The binder covers a largely helical surface of a PIN domain-containing protein from Bacillota, where hydrophobic side chains lie beside acidic residues and neighbouring loops. It is a nanobody (VHH) that reaches this surface with all three of its binding loops, CDR1, CDR2 and CDR3. All structures and binding effects described here are computed predictions, not laboratory measurements.

Target sequence: MNKKMIVDTNILIRLFTKDDDTQIEQLVQLIEQGDIAFHVQSIVLLEAYWVLRKVYNFDKETILRVFEDFIEADEVELDEDGLVQRVLAHFRGVNVDLVNVYLAEKSKSLELSVLTWNAKDFRKLECEFYRPQDLI

Starting binder: EVQLVESGGGLVQPGGSLRLSCAASGFTFSSSLGIGWVRRAPGKGEELVAYIRPKRQKTWYADSVKGRFTISADISKNTAYLQMNSLRVEDTAVYYCARLLLLGLEGPLFLYWGQGTLVTVSS

Predicted structure:
Amino acid sequence: MNKKMIVDTNILIRLFTKDDDTQIEQLVQLIEQGDIAFHVQSIVLLEAYWVLRKVYNFDKETILRVFEDFIEADEVELDEDGLVQRVLAHFRGVNVDLVNVYLAEKSKSLELSVLTWNAKDFRKLECEFYRPQDLI
Amino acid sequence: EVQLVESGGGLVQPGGSLRLSCAASGFTFSSSLGIGWVRRAPGKGEELVAYIRPKRQKTWYADSVKGRFTISADISKNTAYLQMNSLRVEDTAVYYCARLLLLGLEGPLFLYWGQGTLVTVSS
Repeated sequence: MNKKMIVDTNILIRLFTKDDDTQIEQLVQLIEQGDIAFHVQSIVLLEAYWVLRKVYNFDKETILRVFEDFIEADEVELDEDGLVQRVLAHFRGVNVDLVNVYLAEKSKSLELSVLTWNAKDFRKLECEFYRPQDLI
Repeated sequence: EVQLVESGGGLVQPGGSLRLSCAASGFTFSSSLGIGWVRRAPGKGEELVAYIRPKRQKTWYADSVKGRFTISADISKNTAYLQMNSLRVEDTAVYYCARLLLLGLEGPLFLYWGQGTLVTVSS
């Protein structure tokens, strides 16, 4: 039975960038042993996207292709069925920060409206939202 | 001991077909890691041609071969295949089977490589 372990953002960064030979060799050995499944929280993928985009300067399309391949691996377990897949697919088609796309998808799954001052972005996201001034 | 043994290369005329095989030992395709085909042509670097994640049967192809090449895997035989149709002179290369961990941001991460099999497309 595979042991499930939550991976942090730095684990993902090492796997995707391969910028530390020793650390990537250690991760490869763990994967080859087949004893561990990686539990990946959505917030960790969101942080990894930001780091790869802003710190490492990879473009959006490249990061998304890598993320989409990664989340389909059998060693990878996601925190909520289908959520990240919908978020990434939605994100491809809009020019809005990934966190806001995540909130729009959570809004649909939780059946809750989003409270935000950023009407410009949320108008693009096909979810129910209100500004505070709309409710007073 | 992990081994990948390629076979099926040879000389073929343009427009012809070949089927490459990659017999794996020391691991089974039941793990989720992928198998890919990489080619190295004279004077050129490595090009990932295709890969498959055999458990989910998920495939990927380079634009240069899409529509002409088909990757498949037979889990029961622990063997992957590359069917190459409509071959062109520019497909001439040594073709390597490799075990794929993941697609990285600067290219795929391969764990093990075979010895390669030569494909020559020439009239």

Each candidate is made from, and compared with, the template: the best design so far, initially the starting binder. Mutations are always in the binder, and target residues are identified as such.

## Candidate 1: S32G+L111N

In CDR1, S32 rests against target A73 and D74 and hydrogen bonds to target E75 and the D74 backbone. L111 in CDR3 contacts target V28 and E32. Predicted affinity falls, and the template is kept. The candidate cannot be placed reliably on the target. Losing either the serine hydroxyl or the leucine's hydrophobic contact could be responsible.

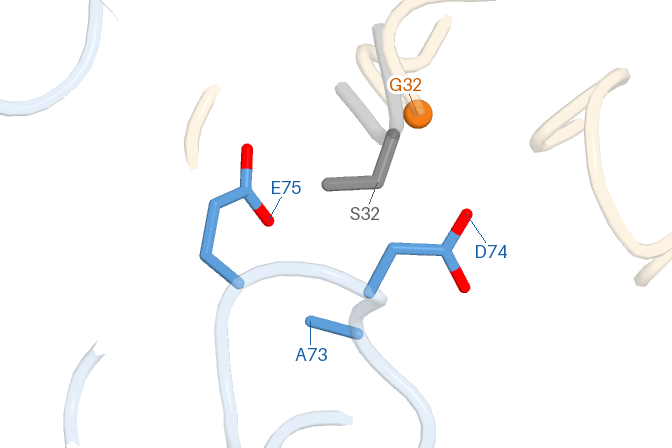
S32G laid onto the template's pose, with the old side chain gray, the new residue orange and target A73, D74 and E75 blue. Dashes in these pictures mark polar contacts in a single prediction; the text counts only contacts that most of the models share.

## Candidate 2: L33Y

L33 in CDR1 lies against target I31. With tyrosine here, predicted binding is essentially unchanged, and the mutation is not adopted. The ring only grazes I31, and binder S32 loses its bond to the target D74 backbone, so the extra bulk seems to offer little.

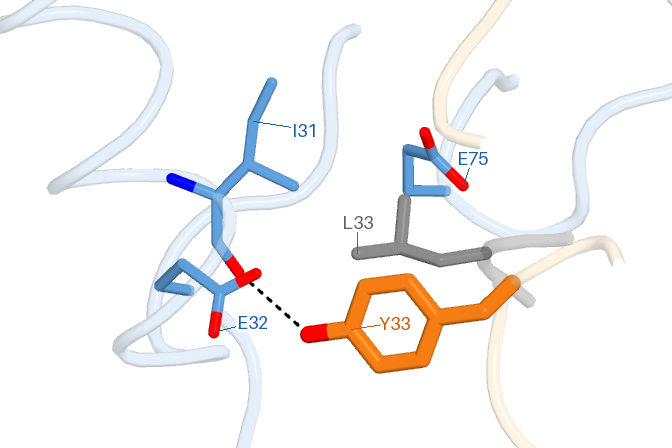
L33Y beside target I31, E32 and E75.

## Candidate 3: R56N+G104N

R56 in CDR2 forms salt bridges with target E72 and D74 and bonds to the E72 backbone, while G104 in CDR3 just brushes target F16 and V66. The candidate ranks higher and becomes the template.

N56 has no stable partner, but N104 contacts target T17 and K18 and hydrogen bonds to the T17 backbone. The binder also shifts: its F27 and L33 reach target E32 and its K58 pairs with target D69, while its S32 and L102 leave target D74 and L15, respectively. The gain may reflect the new backbone bond or the repositioning, and neither mutation can be credited alone.

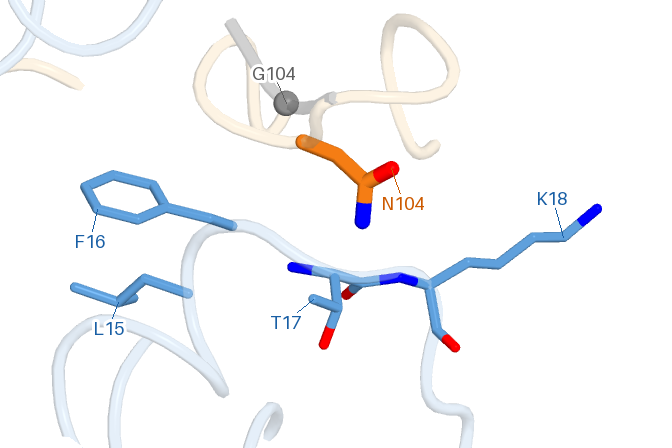
G104N with target L15, F16, T17 and K18.

## Candidate 4: E106G

E106 in CDR3 leans on target K18 and F58. The predicted effect of glycine is strongly negative, so E106 stays. No reliable binding pose emerges. Glycine removes the side-chain contacts and may also loosen the loop next to binder L105, which sits in a hydrophobic patch of the target.

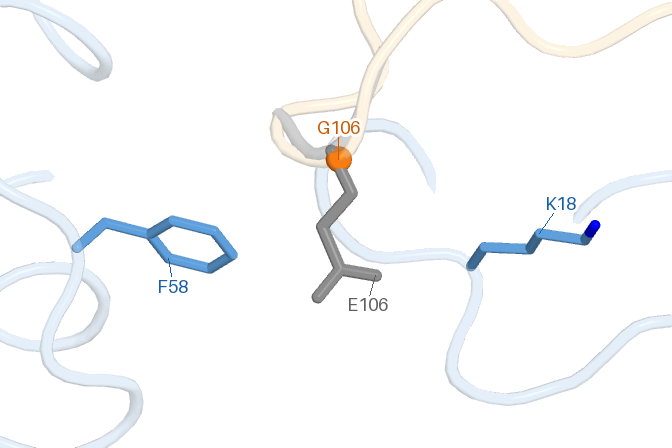
E106G near target K18 and F58.

## Candidate 5: S32L+L101N

In the template, S32 hydrogen bonds to target E75, and L101 in CDR3 touches target I24. Predicted affinity rises, and both mutations are carried forward.

L32 nestles among target I31, F38, F70, A73 and E75, and N101 bonds to the target L15 backbone. Binder S31 now bonds to E75 and binder L103 reaches L15, although binder K58 loses its salt bridge. Leucine plausibly fills a hydrophobic hollow that serine leaves empty, while asparagine satisfies a polar backbone group. Their separate contributions are unknown.

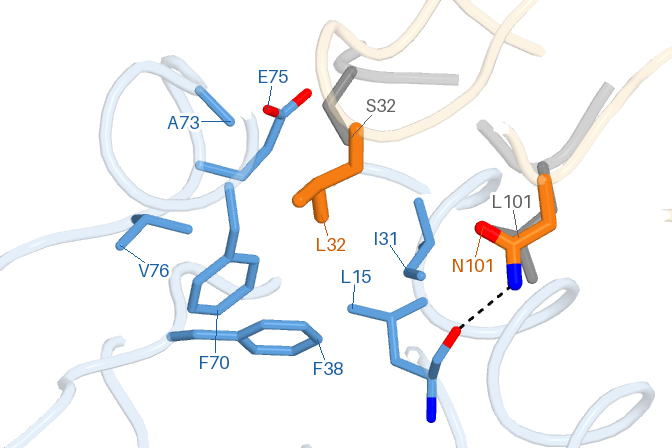
S32L+L101N among target L15, I31, F38, F70, A73, E75 and V76.

## Candidate 6: S30N

S30 in CDR1 hydrogen bonds to target E75. Predicted binding is improved by asparagine, making this the new template. N30 bonds to target E32 instead, and binder N56 gains a bond to target E72. The longer side chain may help by engaging another carboxylate while binder S31 already attends to E75.

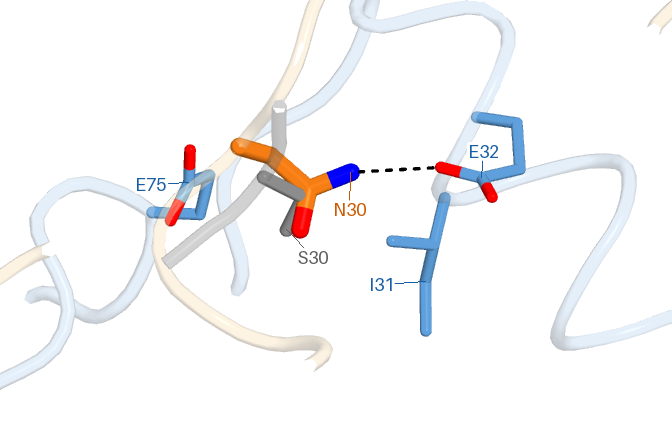
S30N with target I31, E32 and E75.

## Candidate 7: N30G+K55R

N30 bonds to target E32, and K55 in CDR2 forms a salt bridge with target D74. This pair ranks lower and is dropped. R55 preserves the salt bridge, but G30 only skims target E75, and binder L33 also loses contact with E32. A weaker hold on E32 is the likelier cause, though neither mutation is tested alone.

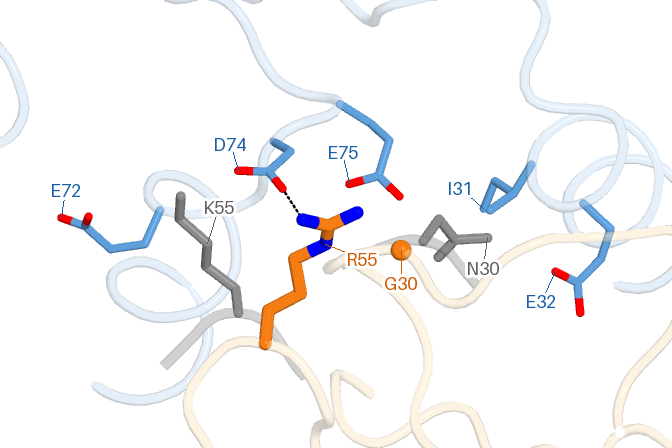
N30G+K55R with target I31, E32, E72, D74 and E75.

## Candidate 8: L103W+E106N

L103 in CDR3 is surrounded by target L15, F16, V66, D69 and F70, and E106 touches target F58. The predicted effect is negative, and the template stands.

Both new residues keep those partners. Binder K55 gains a salt bridge to target E75, but binder L32 loses target F70 and A73, and binder N30 loses its bond. The bulky tryptophan may crowd CDR1 around F70, and the lost charge at binder position 106 could also matter.

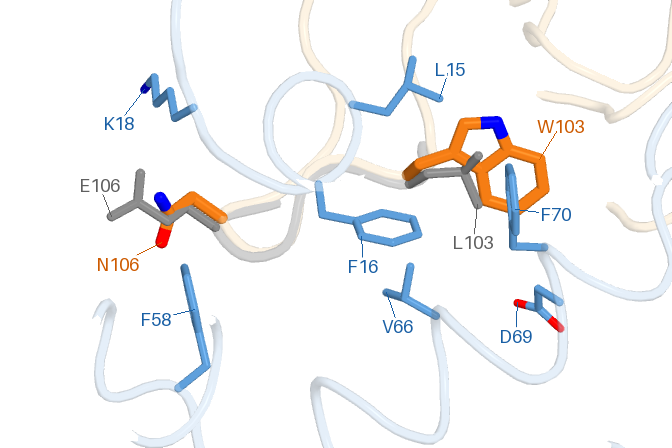
L103W+E106N against target L15, F16, K18, F58, V66, D69 and F70.

## Candidate 9: S31L+L32F

S31 touches target A73 and hydrogen bonds to target E75 and the D74 backbone. Its neighbour L32 occupies the hollow lined by target I31, F38 and F70. Predicted affinity falls sharply, and neither mutation is kept.

L31 retains only the A73 contact, and binder N30 loses its bond. F32 keeps the leucine's partners and adds target V76. The broken polar network probably outweighs this added contact, or the ring may be too large for the hollow.

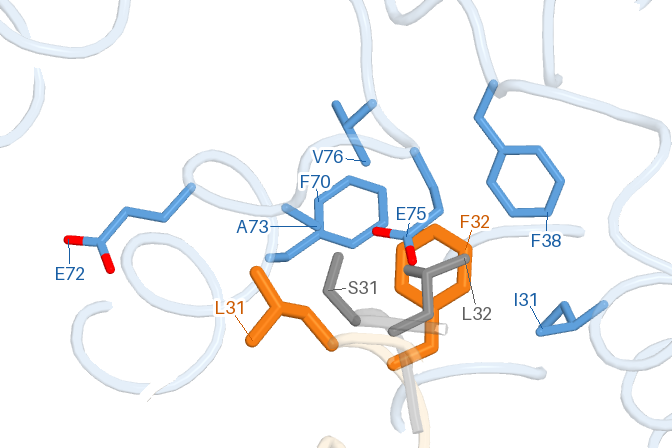
S31L+L32F with target I31, F38, F70, A73, E75 and V76.

## Candidate 10: N104R

N104 hydrogen bonds to the backbone of target T17. With arginine, predicted binding is reduced, so asparagine remains. R104 trades that bond for a salt bridge to target D19, and binder S31 loses a bond to target E75. A salt bridge at the end of a long, flexible side chain may be a poor substitute for the backbone bond.

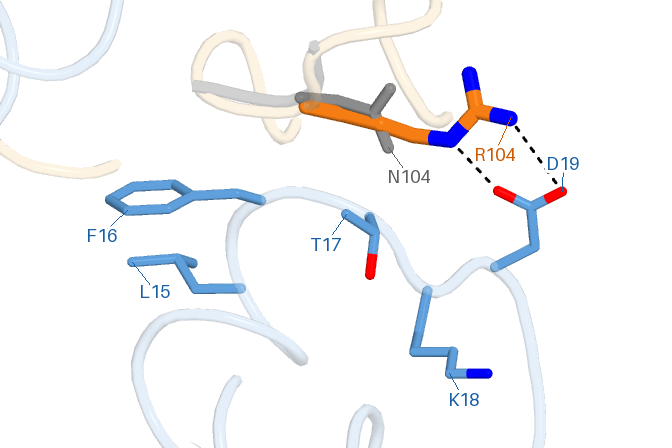
N104R beside target L15 through D19.

## Candidate 11: N104E

The same N104, bonded to the target T17 backbone, now becomes glutamate. The candidate ranks lower and is set aside. E104 touches target T17 and K18 without making the bond. Since both charges fare worse, the neutral amide's hydrogen bond appears to be what suits this site.

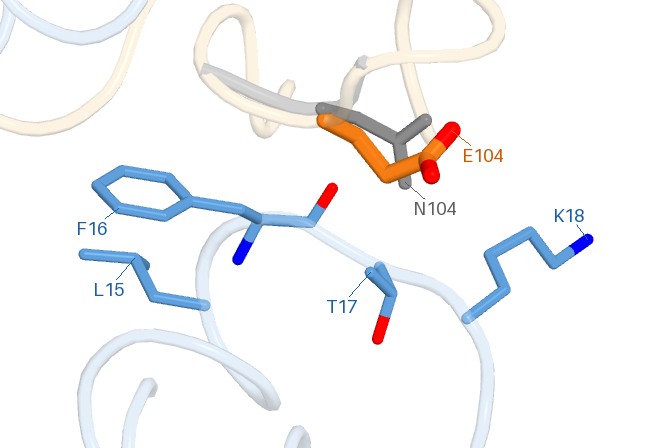
N104E beside target L15 through K18.

## Candidate 12: N56K

N56 hydrogen bonds to target E72. The predicted effect of lysine is about neutral, and the template is retained. K56 bonds to the E72 backbone and forms a salt bridge with target D74, while binder K58 pairs with E72. However, binder K55 no longer lies as closely against D74. The lysines may compete for that partner, offsetting any gain.

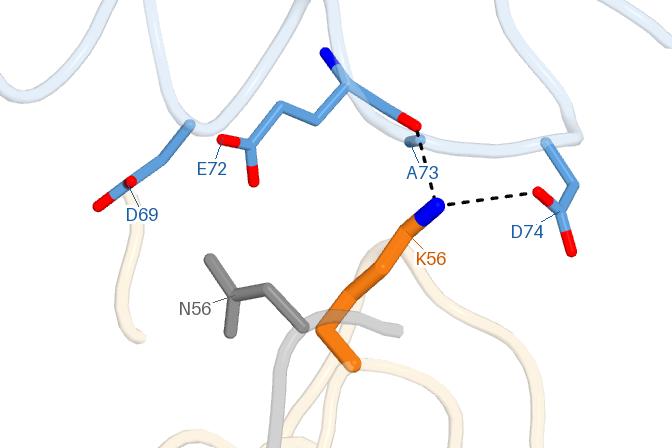
N56K near target D69, E72, A73 and D74.

## Candidate 13: N30K+L109Q

N30 bonds to target E32, and L109 in CDR3 rests on target K18. Predicted affinity falls, so the pair is discarded. Q109 still contacts K18, whereas K30 gives up the E32 bond and lies against target E75. Binder N56 also loses its bond to target E72. These are the bonds that arrived with S30N, which tentatively points to position 30.

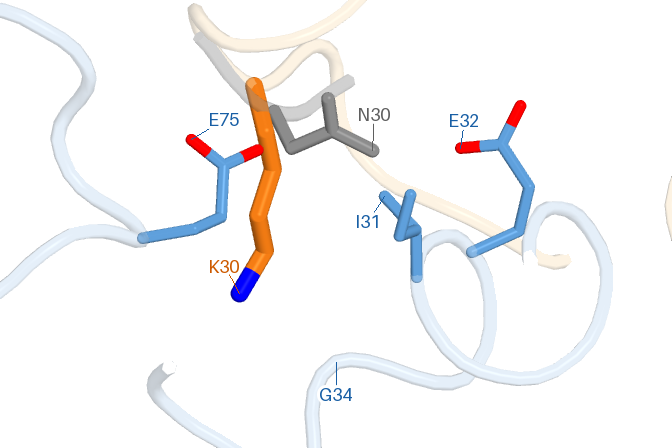
N30K with target I31, E32, G34 and E75.

## Candidate 14: N101V+Y112D

Both original CDR3 residues make hydrogen bonds, N101 to the target L15 backbone and Y112 to target E32. Predicted binding is greatly reduced, and the template stays.

V101 hardly reaches target L15 and V28, D112 has no lasting contact, and binder N30, S31 and N56 lose bonds too. Valine's side chain cannot hydrogen bond, and aspartate may be repelled by E32, so either could contribute.

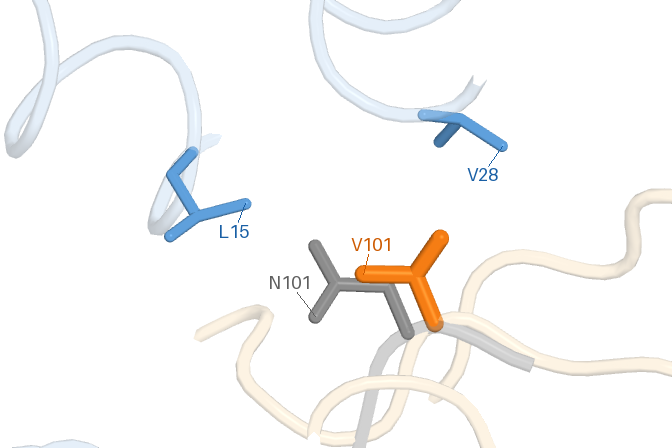
N101V near target L15 and V28.

## Candidate 15: N101L+L103F

N101 bonds to the target L15 backbone, and L103 sits among target L15, F16, V66, D69 and F70. This candidate ranks far lower and is not carried forward.

L101 makes only glancing contact with target L15 and I24, while F103 loses L15 and V66. Binder S31 gains a bond to target D74 but loses one to target E75. The missing backbone bond and a rigid ring that fits less well are both plausible causes.

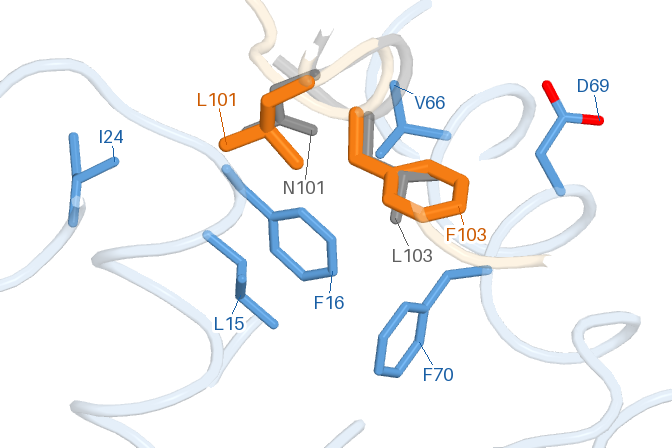
N101L+L103F among target L15, F16, I24, V66, D69 and F70.

## Candidate 16: L33N+N104D

L33 contacts target I31 and E32, and N104 bonds to the target T17 backbone. The predicted effect is large and negative, leaving the template in place. The pose is too uncertain for contacts to explain the result. On chemical grounds, N33 offers less hydrophobic surface, and D104 lacks the amide's hydrogen bond donor.

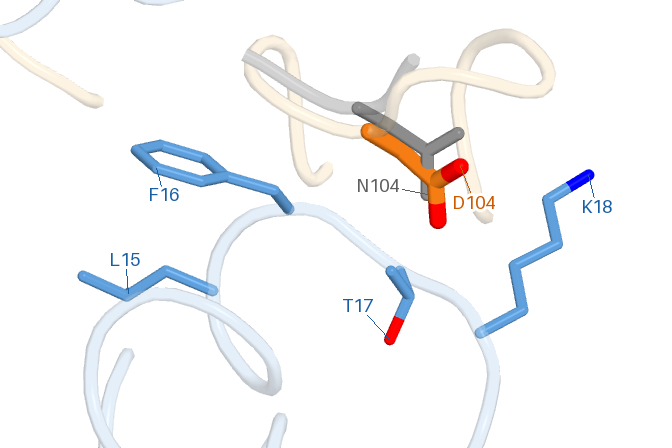
N104D with target L15, F16, T17 and K18.

## Candidate 17: L109E

L109 lies along target K18. With glutamate, predicted affinity holds about level, and the template keeps leucine. E109 maintains the K18 contact and adds a salt bridge to target R14. The cost of stripping water from the charges may cancel the benefit of pairing them.

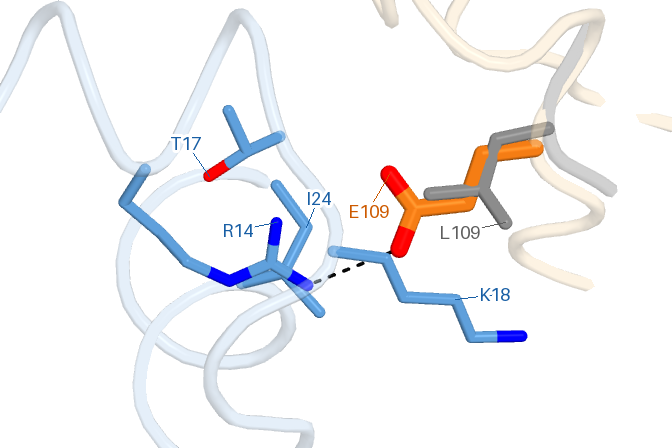
L109E near target R14, T17, K18 and I24.

## Candidate 18: L103V+L105H

L103 contacts target L15, F16, V66, D69 and F70. L105 fits among target F16, L52, F58, T62, I63 and V66, and its backbone bonds to that of F16. Predicted affinity falls steeply, and both leucines are kept.

V103 loses L15 and V66. H105 makes hydrogen bonds to target F16 and R65, but of the leucine's packing partners only F58 remains. Binder S31 also loses bonds. The new polar contacts apparently cannot replace the hydrophobic packing lost across both positions.

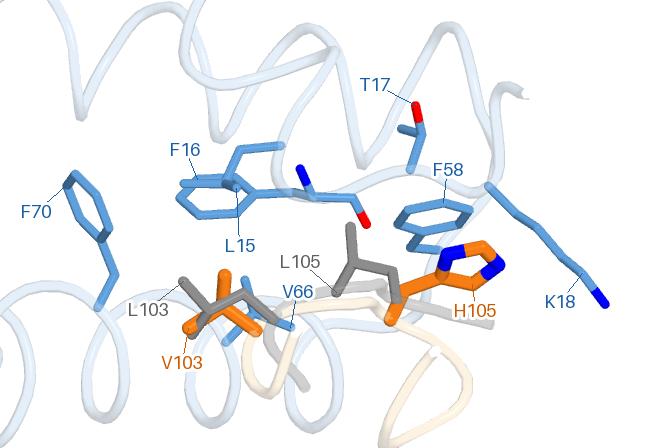
L103V+L105H with target L15, F16, T17, K18, F58, V66 and F70.

## The resulting binder

The best design overall is candidate 6, which carries S30N+S32L+R56N+L101N+G104N. It ranks far higher than the starting binder, and its interface is predicted with confidence.

Final binder: EVQLVESGGGLVQPGGSLRLSCAASGFTFNSLLGIGWVRRAPGKGEELVAYIRPKNQKTWYADSVKGRFTISADISKNTAYLQMNSLRVEDTAVYYCARLNLLNLEGPLFLYWGQGTLVTVSS

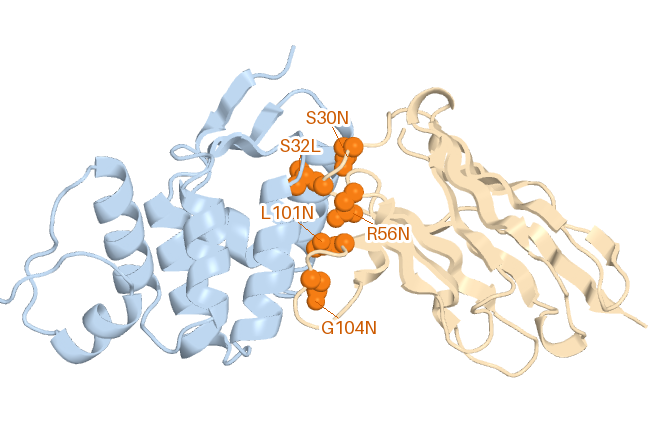
The whole final complex, with the target pale blue, the binder pale orange and side chains that differ from the start as orange spheres.

## What this target wants

The predictions favor a hydrophobic centre built from leucines. Binder L32 fills the hollow at target I31, F38 and F70, while binder L103 and L105 cover the patch around target F16 and V66. Candidates with aromatic, smaller or polar replacements at these positions all rank lower, although each carries more than one mutation.

Around that centre, they favor neutral hydrogen bonding side chains. Binder N101 and N104 meet the target backbone at L15 and T17, binder N30 and Y112 meet target E32, and binder S31 meets target D74 and E75. Single mutations support asparagine most directly at positions 30 and 104. Binder R53 and K55 complement target D69 and D74, though their charges are never removed to test their worth.

Binder positions 56 and 109 tolerate the charged residues tried alone, and position 33 tolerates tyrosine, but none of these raises predicted affinity, even with added salt bridges. The predictions argue against glycine at 106, a charge of either sign at 104, and giving up the surrounding hydrogen bonds for hydrophobic bulk.